Target, an ABM domain-containing protein from Alphaproteobacteria: MAIMMISDVAGQSVEGYERVLETVQPHYADAQGFLMHSAHATEGGWRIVEVWESREDAGRFFAQHVAPNLPKGIQPKARFESLHTLVRR

Starting nanobody, numbered sequentially along the chain: QVQLQESGGGLVQAGGSLRLSCAASGRTISDFSLGWFRQAPGKEREFVATIFGEKGITYYTDSVKGRFTISRDNAKNTVYLQMNSLKPDDTAVYYCAAFEFNFTEDDFRFAGDYWGQGTQVTVSS

Backbone model:
């Protein structure tokens, strides 16, 4: 059953998000359990919404690729929600 | 605050083996997820291996699976990378890193990272 990971990244800028994405994006194609990545600006920073087959898969990818490349002082908070339904093209 | 110091690098012929050590001080390694990263000249730093969580679940980049083994010794506060069947493409500076996560039932927060100074591994053909 797929899960949604919602990360709130306080203080992140569009430039900061794009730099991290540039580094991380090539790894999504081979990431175990990866289904979708989306992101948008918020009043306080950026919000990332991803869909994974498991929270273990999402956590692994975050530790392997995201955390090592975050700007200093940027400390995302993430929560997981189970998806009842996922429809993809 | 944790301080990390790598050792065990050097020059080795292709097909050979090395064991890297990462000694931690200031805090216990059990407080962290731990990993090895490497950076070859002119390339971005890349993930090599991690030992994650209290259960010690390991993950490896595809190019080192079956050849490298990450392990830890909590009594010595040290993390290891056993590197076998080394190839010239493994030539890089190897960094130890510690990642601090704060977990709750359905949430996590990334609290920061700590890095060693690196140790050079050179694999000759």
């Amino acid at each position: 059953m797929a899960i949604m990971m919602i990360s709130d990244v306080a203080g992140q800028s569009v430039e900061g998000y794009e730099r991290v994405l540039e580094t991380v994006q090539p790894h999504y194609a081979d990431a175990q359990g990866f289904l979708m990545h989306s992101a948008h600006a918020t009043e306080g920073g950026w919000r990332i919404v991803e869909v994974w087959e498991s929270r273990e898969d999402a956590g692994r990818f975050f530790a392997q690729h995201v955390a090592p490349n975050l700007p200093k002082g940027i400390q995302p908070k993430a929560r997981f929600e189970s998806l009842h339904t996922l429809v993809r093209r | 605050q944790v301080q990390l110091q790598e050792s065990g690098g050097g020059l080795v012929q292709a097909g050979g083996s090395l064991r890297l050590s990462c000694a931690a001080s200031g805090r216990t390694i059990s407080d962290f997820s731990l990993g090895w990263f490497r950076q070859a000249p002119g390339k971005e730093r890349e993930f090599v291996a991690t030992i994650f969580g209290e259960k010690g679940i390991t993950y490896y980049t595809d190019s080192v699976k079956g050849r490298f083994t990450i392990s830890r010794d909590n009594a010595k506060n040290t993390v290891y990378l056993q590197m076998n069947s080394l190839k010239p493409d493994d030539t890089a500076v190897y960094y130890c890193a510690a990642f601090e996560f704060n977990f709750t039932e359905d949430d996590f927060r990334f609290a920061g990272d700590y890095w060693g100074q690196g140790t050079q591994v050179t694999v000759s053909s």

All structures and binding changes here are computed predictions, not measurements.

## Round 1: Y59G

Problem: Binder Tyr59, in CDR2, rests against target Arg60 and Gln64. What's the predicted binding outcome of Y59G?

Solution: A large improvement, so this design becomes the template, the best so far and the base for further mutations. Gly59 only grazes Arg60, but binder Ile57 now meets target Glu56, binder Phe101 meets the target's own Gly59, and the backbone of binder Thr58 hydrogen-bonds to Arg60. In this particular sequence, removing the ring may let its neighbors settle closer.

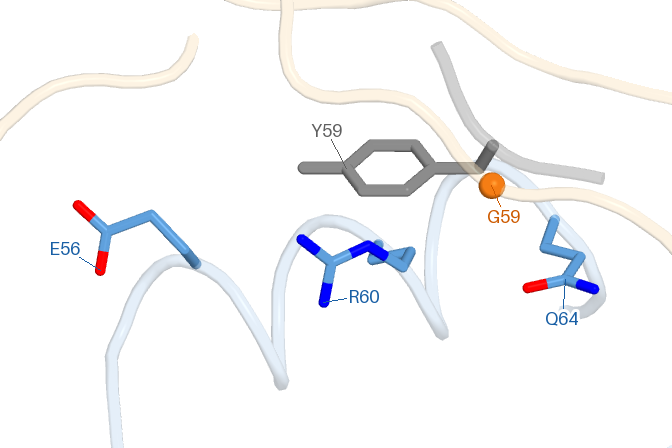
Y59G beside target Glu56, Arg60 and Gln64, with the old residue gray, the new one orange and target residues blue. In every panel, a dashed line is a polar contact in that particular model; the text follows the consensus of the predictions, so the two can differ.

## Round 2: D107T, F108M, A111R

Problem: In the binder's CDR3, Asp107 touches target Arg79, while Phe108 sits among target Met5, Phe62, Ala78 and Phe80. The backbones of Phe108 and Ala111 hydrogen-bond to target Ala78 and Gln75, respectively. Is combining D107T, F108M and A111R an upgrade?

Solution: Yes, a predicted upgrade, and all three enter the template. Met108 and Arg111 preserve their predecessors' contacts, while Thr107 only brushes the target. Flexible methionine may fit the hydrophobic patch more comfortably, but the contacts neither explain the gain nor single out a mutation.

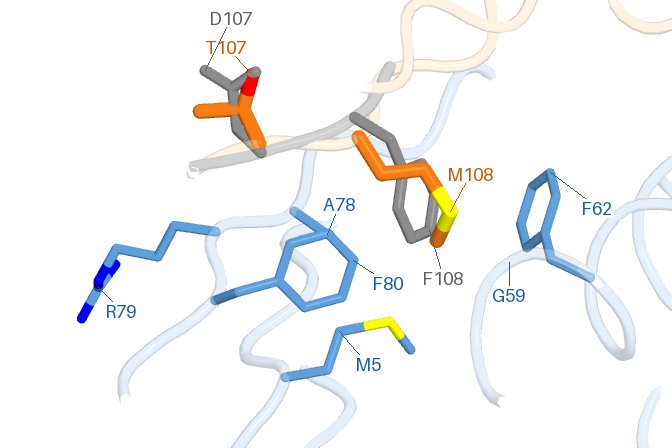
F108M and D107T with target Met5, Phe62, Ala78, Arg79 and Phe80.

## Round 3: G59Y

Problem: Binder Gly59 scarcely reaches target Arg60. Any predicted binding penalty from G59Y?

Solution: None, and no bonus either, so the template stays. Tyrosine lies against Arg60 and hydrogen-bonds to it, and binder Arg45 gains a bond to the backbone of target Pro68, while binder Ile57 loses target Glu56. These changes may cancel. Glycine's earlier advantage apparently depends on the surrounding sequence.

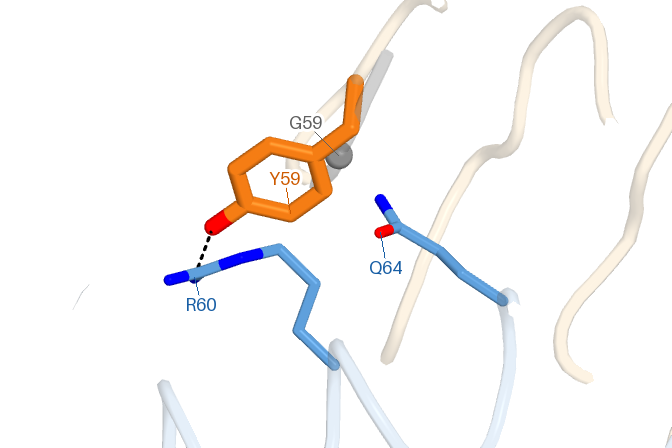
G59Y with target Arg60 and Gln64.

## Round 4: F99S, R111S

Problem: In CDR3, binder Phe99 covers target Ala67 and Pro68, and binder Arg111 hydrogen-bonds through its backbone to target Gln75. Relative to the template, would F99S with R111S be expected to raise or lower binding?

Solution: Lower it, most likely, and by a lot. Neither is kept. The binder cannot be placed reliably, so there are no new contacts to read. Losing the ring over a nonpolar surface is a plausible cause, though R111S may contribute.

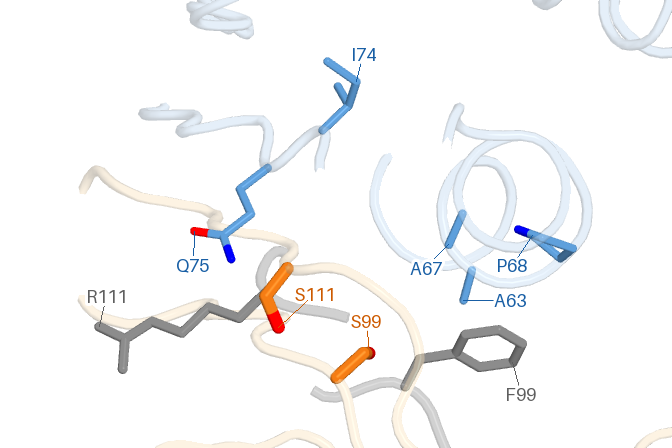
F99S and R111S with target Ala67, Pro68 and Gln75.

## Round 5: I57W

Problem: Binder Ile57, in CDR2, leans on target Glu56. So if I introduce I57W, does predicted binding go down?

Solution: Yes, it drops, and isoleucine stays. Tryptophan keeps the contact and adds a hydrogen bond to Glu56, which binder Phe52 now touches too. These additions don't explain the drop, although accommodating the large ring may carry a cost.

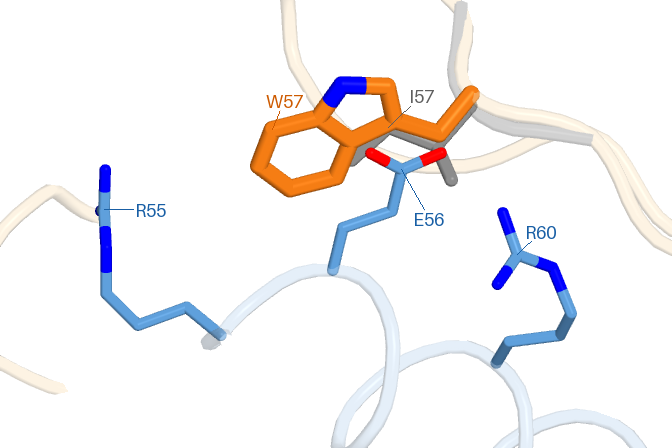
I57W with target Arg55, Glu56 and Arg60.

## Round 6: T107A

Problem: Binder Thr107 skims the target strand at Ala78, Arg79 and Phe80. What's the predicted binding outcome of T107A?

Solution: No meaningful shift, so the template keeps threonine. Alanine makes the same faint contacts, suggesting that threonine's hydroxyl and branching contribute little here.

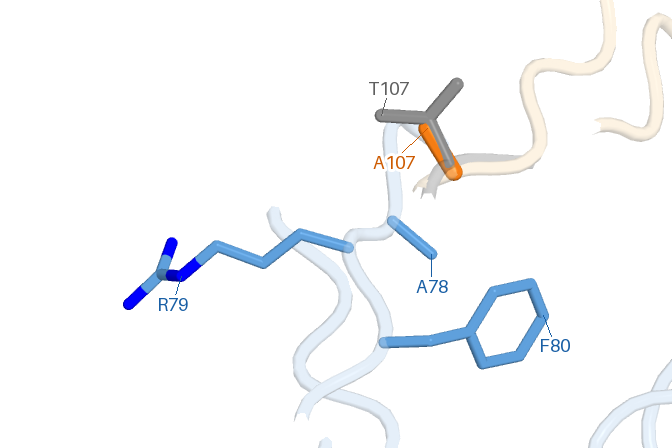
T107A with target Ala78, Arg79 and Phe80.

## Round 7: E105D

Problem: Binder Glu105, in CDR3, lightly touches target Arg55 and Phe80. Is E105D an upgrade?

Solution: No, more of a sidegrade in the prediction, and it is not kept. Aspartate grazes only Arg55, while binder Arg45 gains a hydrogen bond to the backbone of target Pro68. Shortening a loosely engaged side chain while preserving its charge probably changes little.

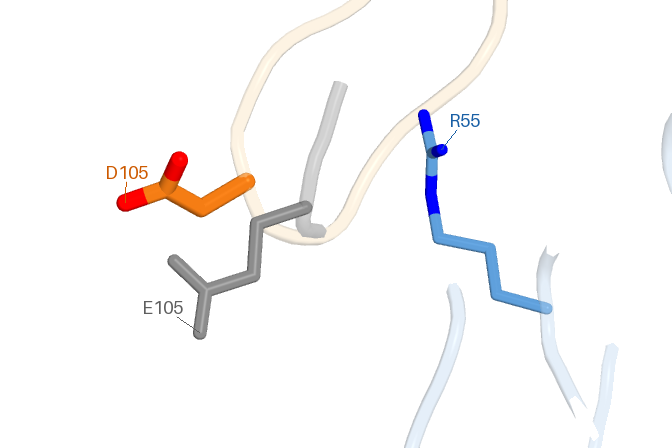
E105D with target Arg55.

## Round 8: D106P

Problem: Binder Asp106, in CDR3, shares a backbone-to-backbone hydrogen bond with target Phe80. Any predicted binding penalty from D106P?

Solution: Yes, a penalty, so aspartate remains. The bond survives, and the contacts alone don't account for the loss. Proline may strain the loop, or the negative charge may be missed near target Arg55, which forms a salt bridge with Asp106 in the starting design.

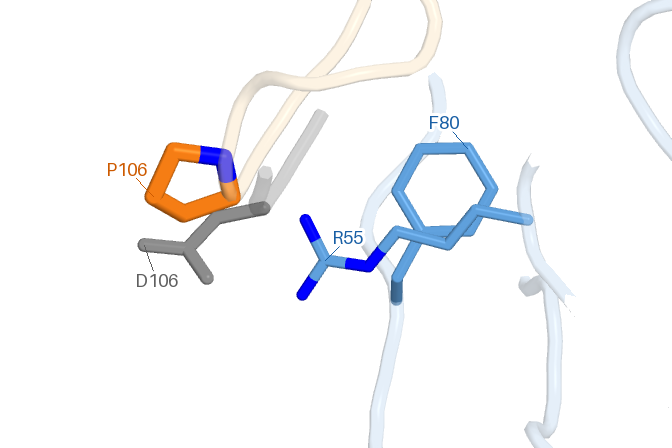
D106P with target Arg55 and Phe80.

## Round 9: G59A

Problem: Binder Gly59 makes only glancing contact with target Arg60. Relative to the template, would G59A be expected to raise or lower binding?

Solution: Neither; it would likely leave binding unchanged, and glycine stays. Both the alanine and binder Ile57 now rest against Arg60. Since tyrosine is also neutral in this template, the position seems tolerant of size.

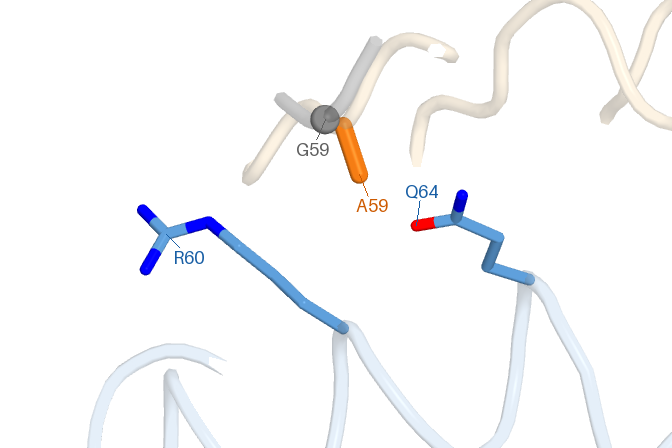
G59A with target Arg60 and Gln64.

## Round 10: D113N

Problem: Binder Asp113, near the end of CDR3, just reaches target Ala67. So if I introduce D113N, does predicted binding go down?

Solution: No, it goes up, and D113N joins the template. Asparagine hydrogen-bonds to the backbone of target Ala67 and Leu70. The likely reason is that its amide can donate hydrogen bonds to carbonyl oxygens, which the similarly sized but negatively charged aspartate cannot do.

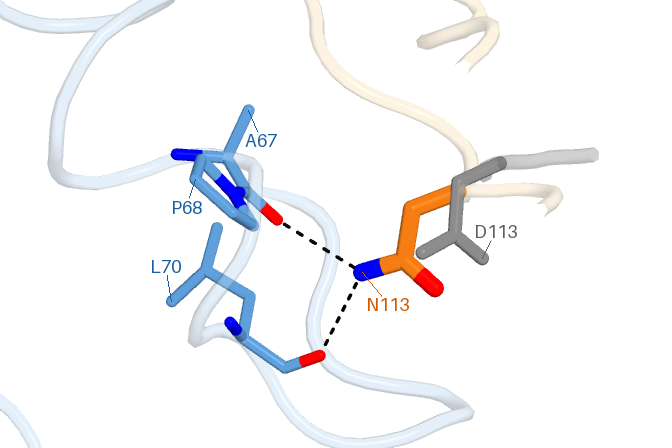
D113N with target Ala67, Pro68 and Leu70.

## Round 11: G59F, F110W

Problem: Binder Gly59 brushes target Arg60 and Gln64. Binder Phe110, in CDR3, nestles among target Phe62, Ala67, Leu70 and Pro76, pairing backbones with Pro76. What's the predicted binding outcome of G59F with F110W?

Solution: A large reduction, and both are discarded. Trp110 retains the old contacts, reaches target Gln75 and hydrogen-bonds to the backbone of target Ile74. Phe59 lies against Arg60, while binder Ile57 loses target Glu56. Because position 59 has tolerated tyrosine, an oversized Trp110 is the likelier cause, though it is not tested alone.

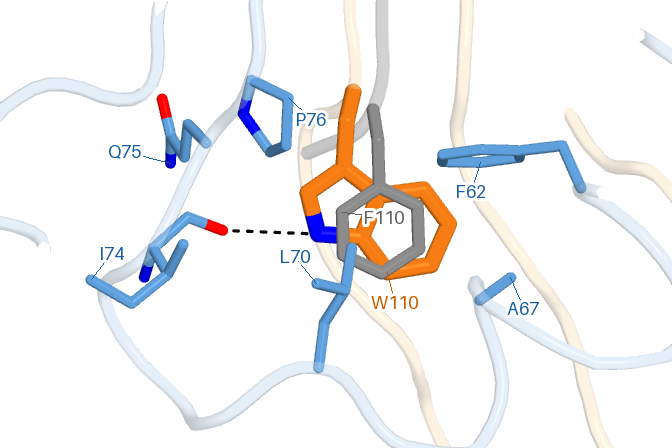
F110W with target Phe62, Ala67, Leu70, Ile74, Gln75 and Pro76.

## Round 12: S33V, I57R, F103L

Problem: The binder's Ser33 (CDR1) grazes target Ala63, its Ile57 (CDR2) touches target Glu56, and its Phe103 (CDR3) spans target Arg55, Gly59 and Phe80. Is combining S33V, I57R and F103L an upgrade?

Solution: No, a predicted sidegrade, so the template stands. Val33 still grazes Ala63, Arg57 finds no stable partner, and Leu103 keeps only Phe80. Binder Phe52 also loses target Gly59. The lost contacts may be dispensable, or opposing effects may balance.

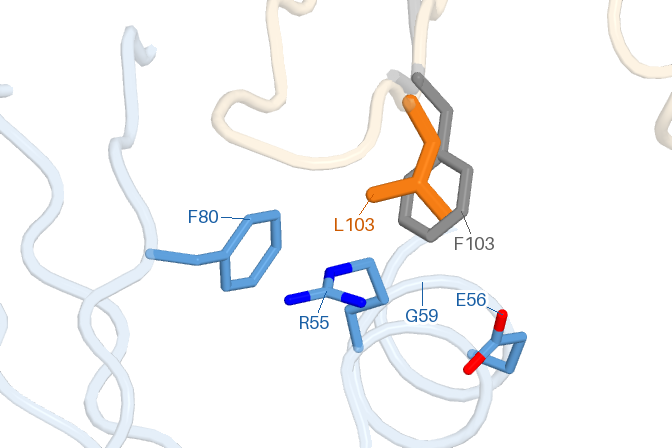
F103L with target Arg55, Glu56, Gly59 and Phe80.

## Round 13: F101L, R109T

Problem: In CDR3, binder Phe101 lies on the target helix at Gly59, Phe62 and Ala63. Binder Arg109 presses against target Lys77, bringing positive charges together. Any predicted binding penalty from F101L with R109T?

Solution: None; it's a bonus, and both join the template. Leu101 keeps Phe62 and Ala63, while neutral Thr109 still touches Lys77. Relief of charge repulsion is a reasonable inference, but leucine's contribution cannot be separated out.

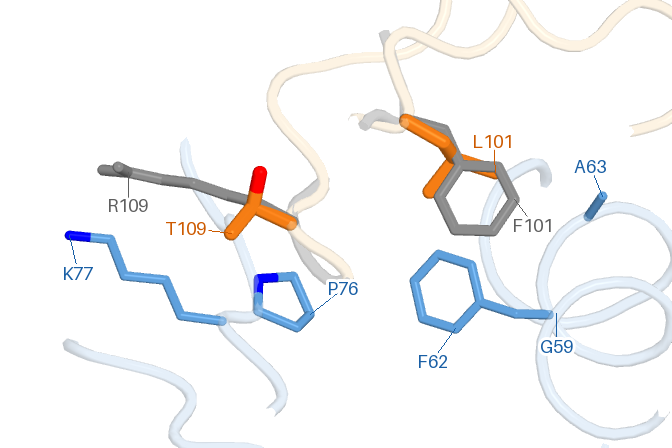
F101L and R109T with target Gly59, Phe62, Ala63 and Lys77.

## Round 14: T50H

Problem: Binder Thr50, in CDR2, contacts target Gln64. Relative to the template, would T50H be expected to raise or lower binding?

Solution: Neither, most likely, so threonine stays. Histidine hydrogen-bonds to Gln64 and also reaches target Arg60, but binder Phe47 loses target His65 and binder Ile57 loses target Glu56. The gains and losses may offset each other.

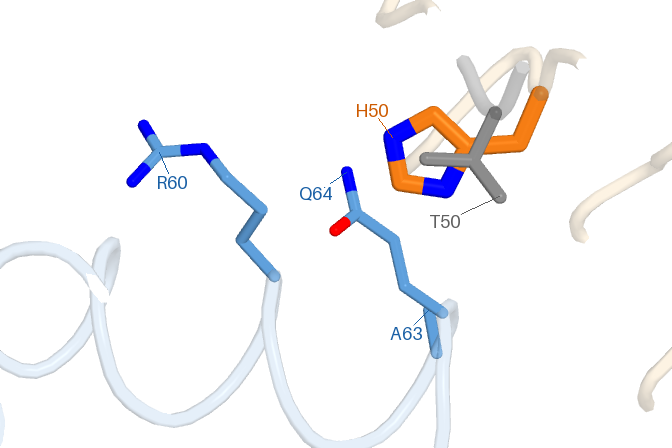
T50H with target Arg60, Ala63 and Gln64.

## Round 15: F99L, L101F, F110S

Problem: Binder Phe99 covers target Ala67 and Pro68, binder Leu101 touches target Phe62 and Ala63, and binder Phe110 sits among target Phe62, Ala67, Leu70 and Pro76. So if I introduce F99L, L101F and F110S, does predicted binding go down?

Solution: Yes, it drops sharply, and none is kept. Ser110 retains only Phe62 and the backbone bond to Pro76. Leu99 trades Ala67 for Ala63, and Phe101 regains target Gly59. Elsewhere, binder Arg45, Phe47 and Thr50 lose contacts while Thr58 and Arg111 gain some. Emptying the hydrophobic site around position 110 probably matters most, though the three effects are entangled.

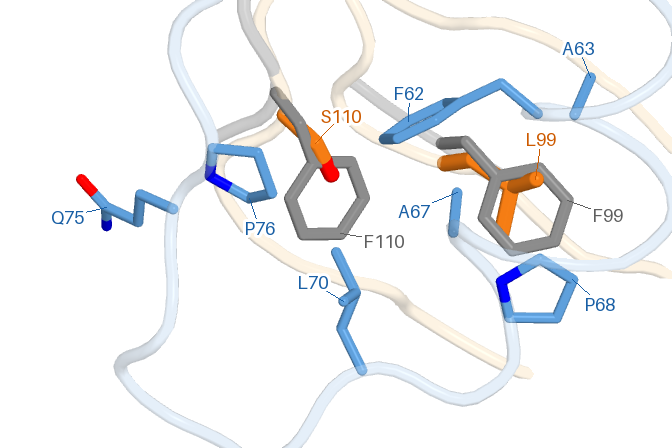
F110S and F99L with target Phe62, Ala63, Ala67, Pro68, Leu70 and Pro76.

## Round 16: T104D, M108W

Problem: In CDR3, binder Thr104 skims target Arg55 and Phe80. Binder Met108 fits against target Met5, Phe62 and Phe80 and pairs backbones with target Ala78. What's the predicted binding outcome of T104D with M108W?

Solution: A large reduction, leaving the template unchanged. The backbone of Asp104 hydrogen-bonds to Arg55, and Trp108 adds target Ala58 and Gly59, while binder Phe47 loses target His65. Tryptophan may crowd a site that accepts methionine or phenylalanine, but the new charge at 104 could also be responsible.

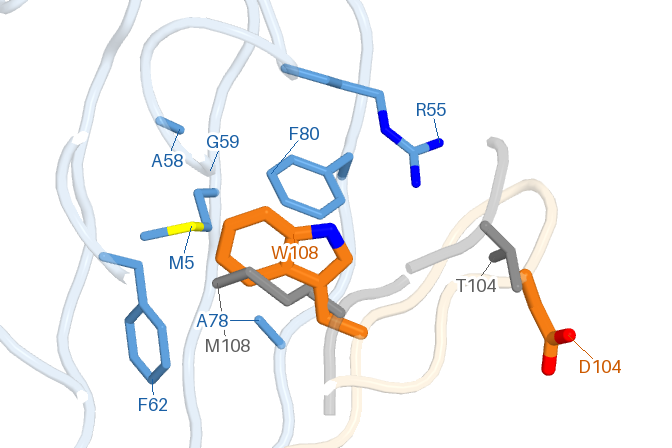
M108W and T104D with target Met5, Arg55, Ala58, Gly59, Phe62 and Phe80.

## The resulting design

The best design comes from round 13 and is predicted to bind far better than the starting nanobody. It carries Y59G, F101L, D107T, F108M, R109T, A111R and D113N.

Final sequence: QVQLQESGGGLVQAGGSLRLSCAASGRTISDFSLGWFRQAPGKEREFVATIFGEKGITGYTDSVKGRFTISRDNAKNTVYLQMNSLKPDDTAVYYCAAFELNFTEDTMTFRGNYWGQGTQVTVSS

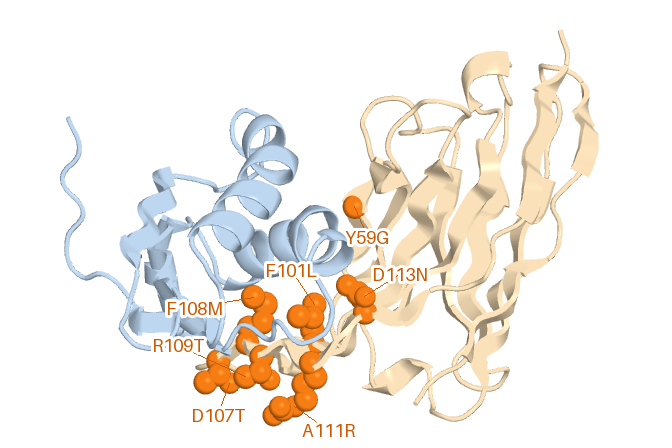
The whole final complex, with the target pale blue, the binder pale orange and side chains that differ from the start as orange spheres.

## What the predictions favor

The predictions favor a CDR3 that lays hydrophobic side chains around target Phe62, Ala67 and Pro68: phenylalanine at binder positions 99 and 110, leucine at 101 and methionine at 108. The evidence for these choices comes from combined mutations. The binder's backbone at 106, 108 and 110 hydrogen-bonds to that of target Phe80, Ala78 and Pro76, while its framework residues Phe37, Arg45 and Trp115 gather around Pro68.

Among polar binder residues, the clearest preference is for asparagine as a hydrogen-bond donor at 113. A neutral residue at 109, beside target Lys77, also appears helpful. Glycine at binder position 59 helps the starting sequence, but that position later tolerates substitution, as do 50, 105 and 107.

The predictions disfavor proline at 106 and tryptophan at 57, along with combinations placing tryptophan at 108 or 110, or serine at 99 or 110. Extra contacts alone are a poor guide, and matching size, charge and hydrogen-bonding ability seems to count for more.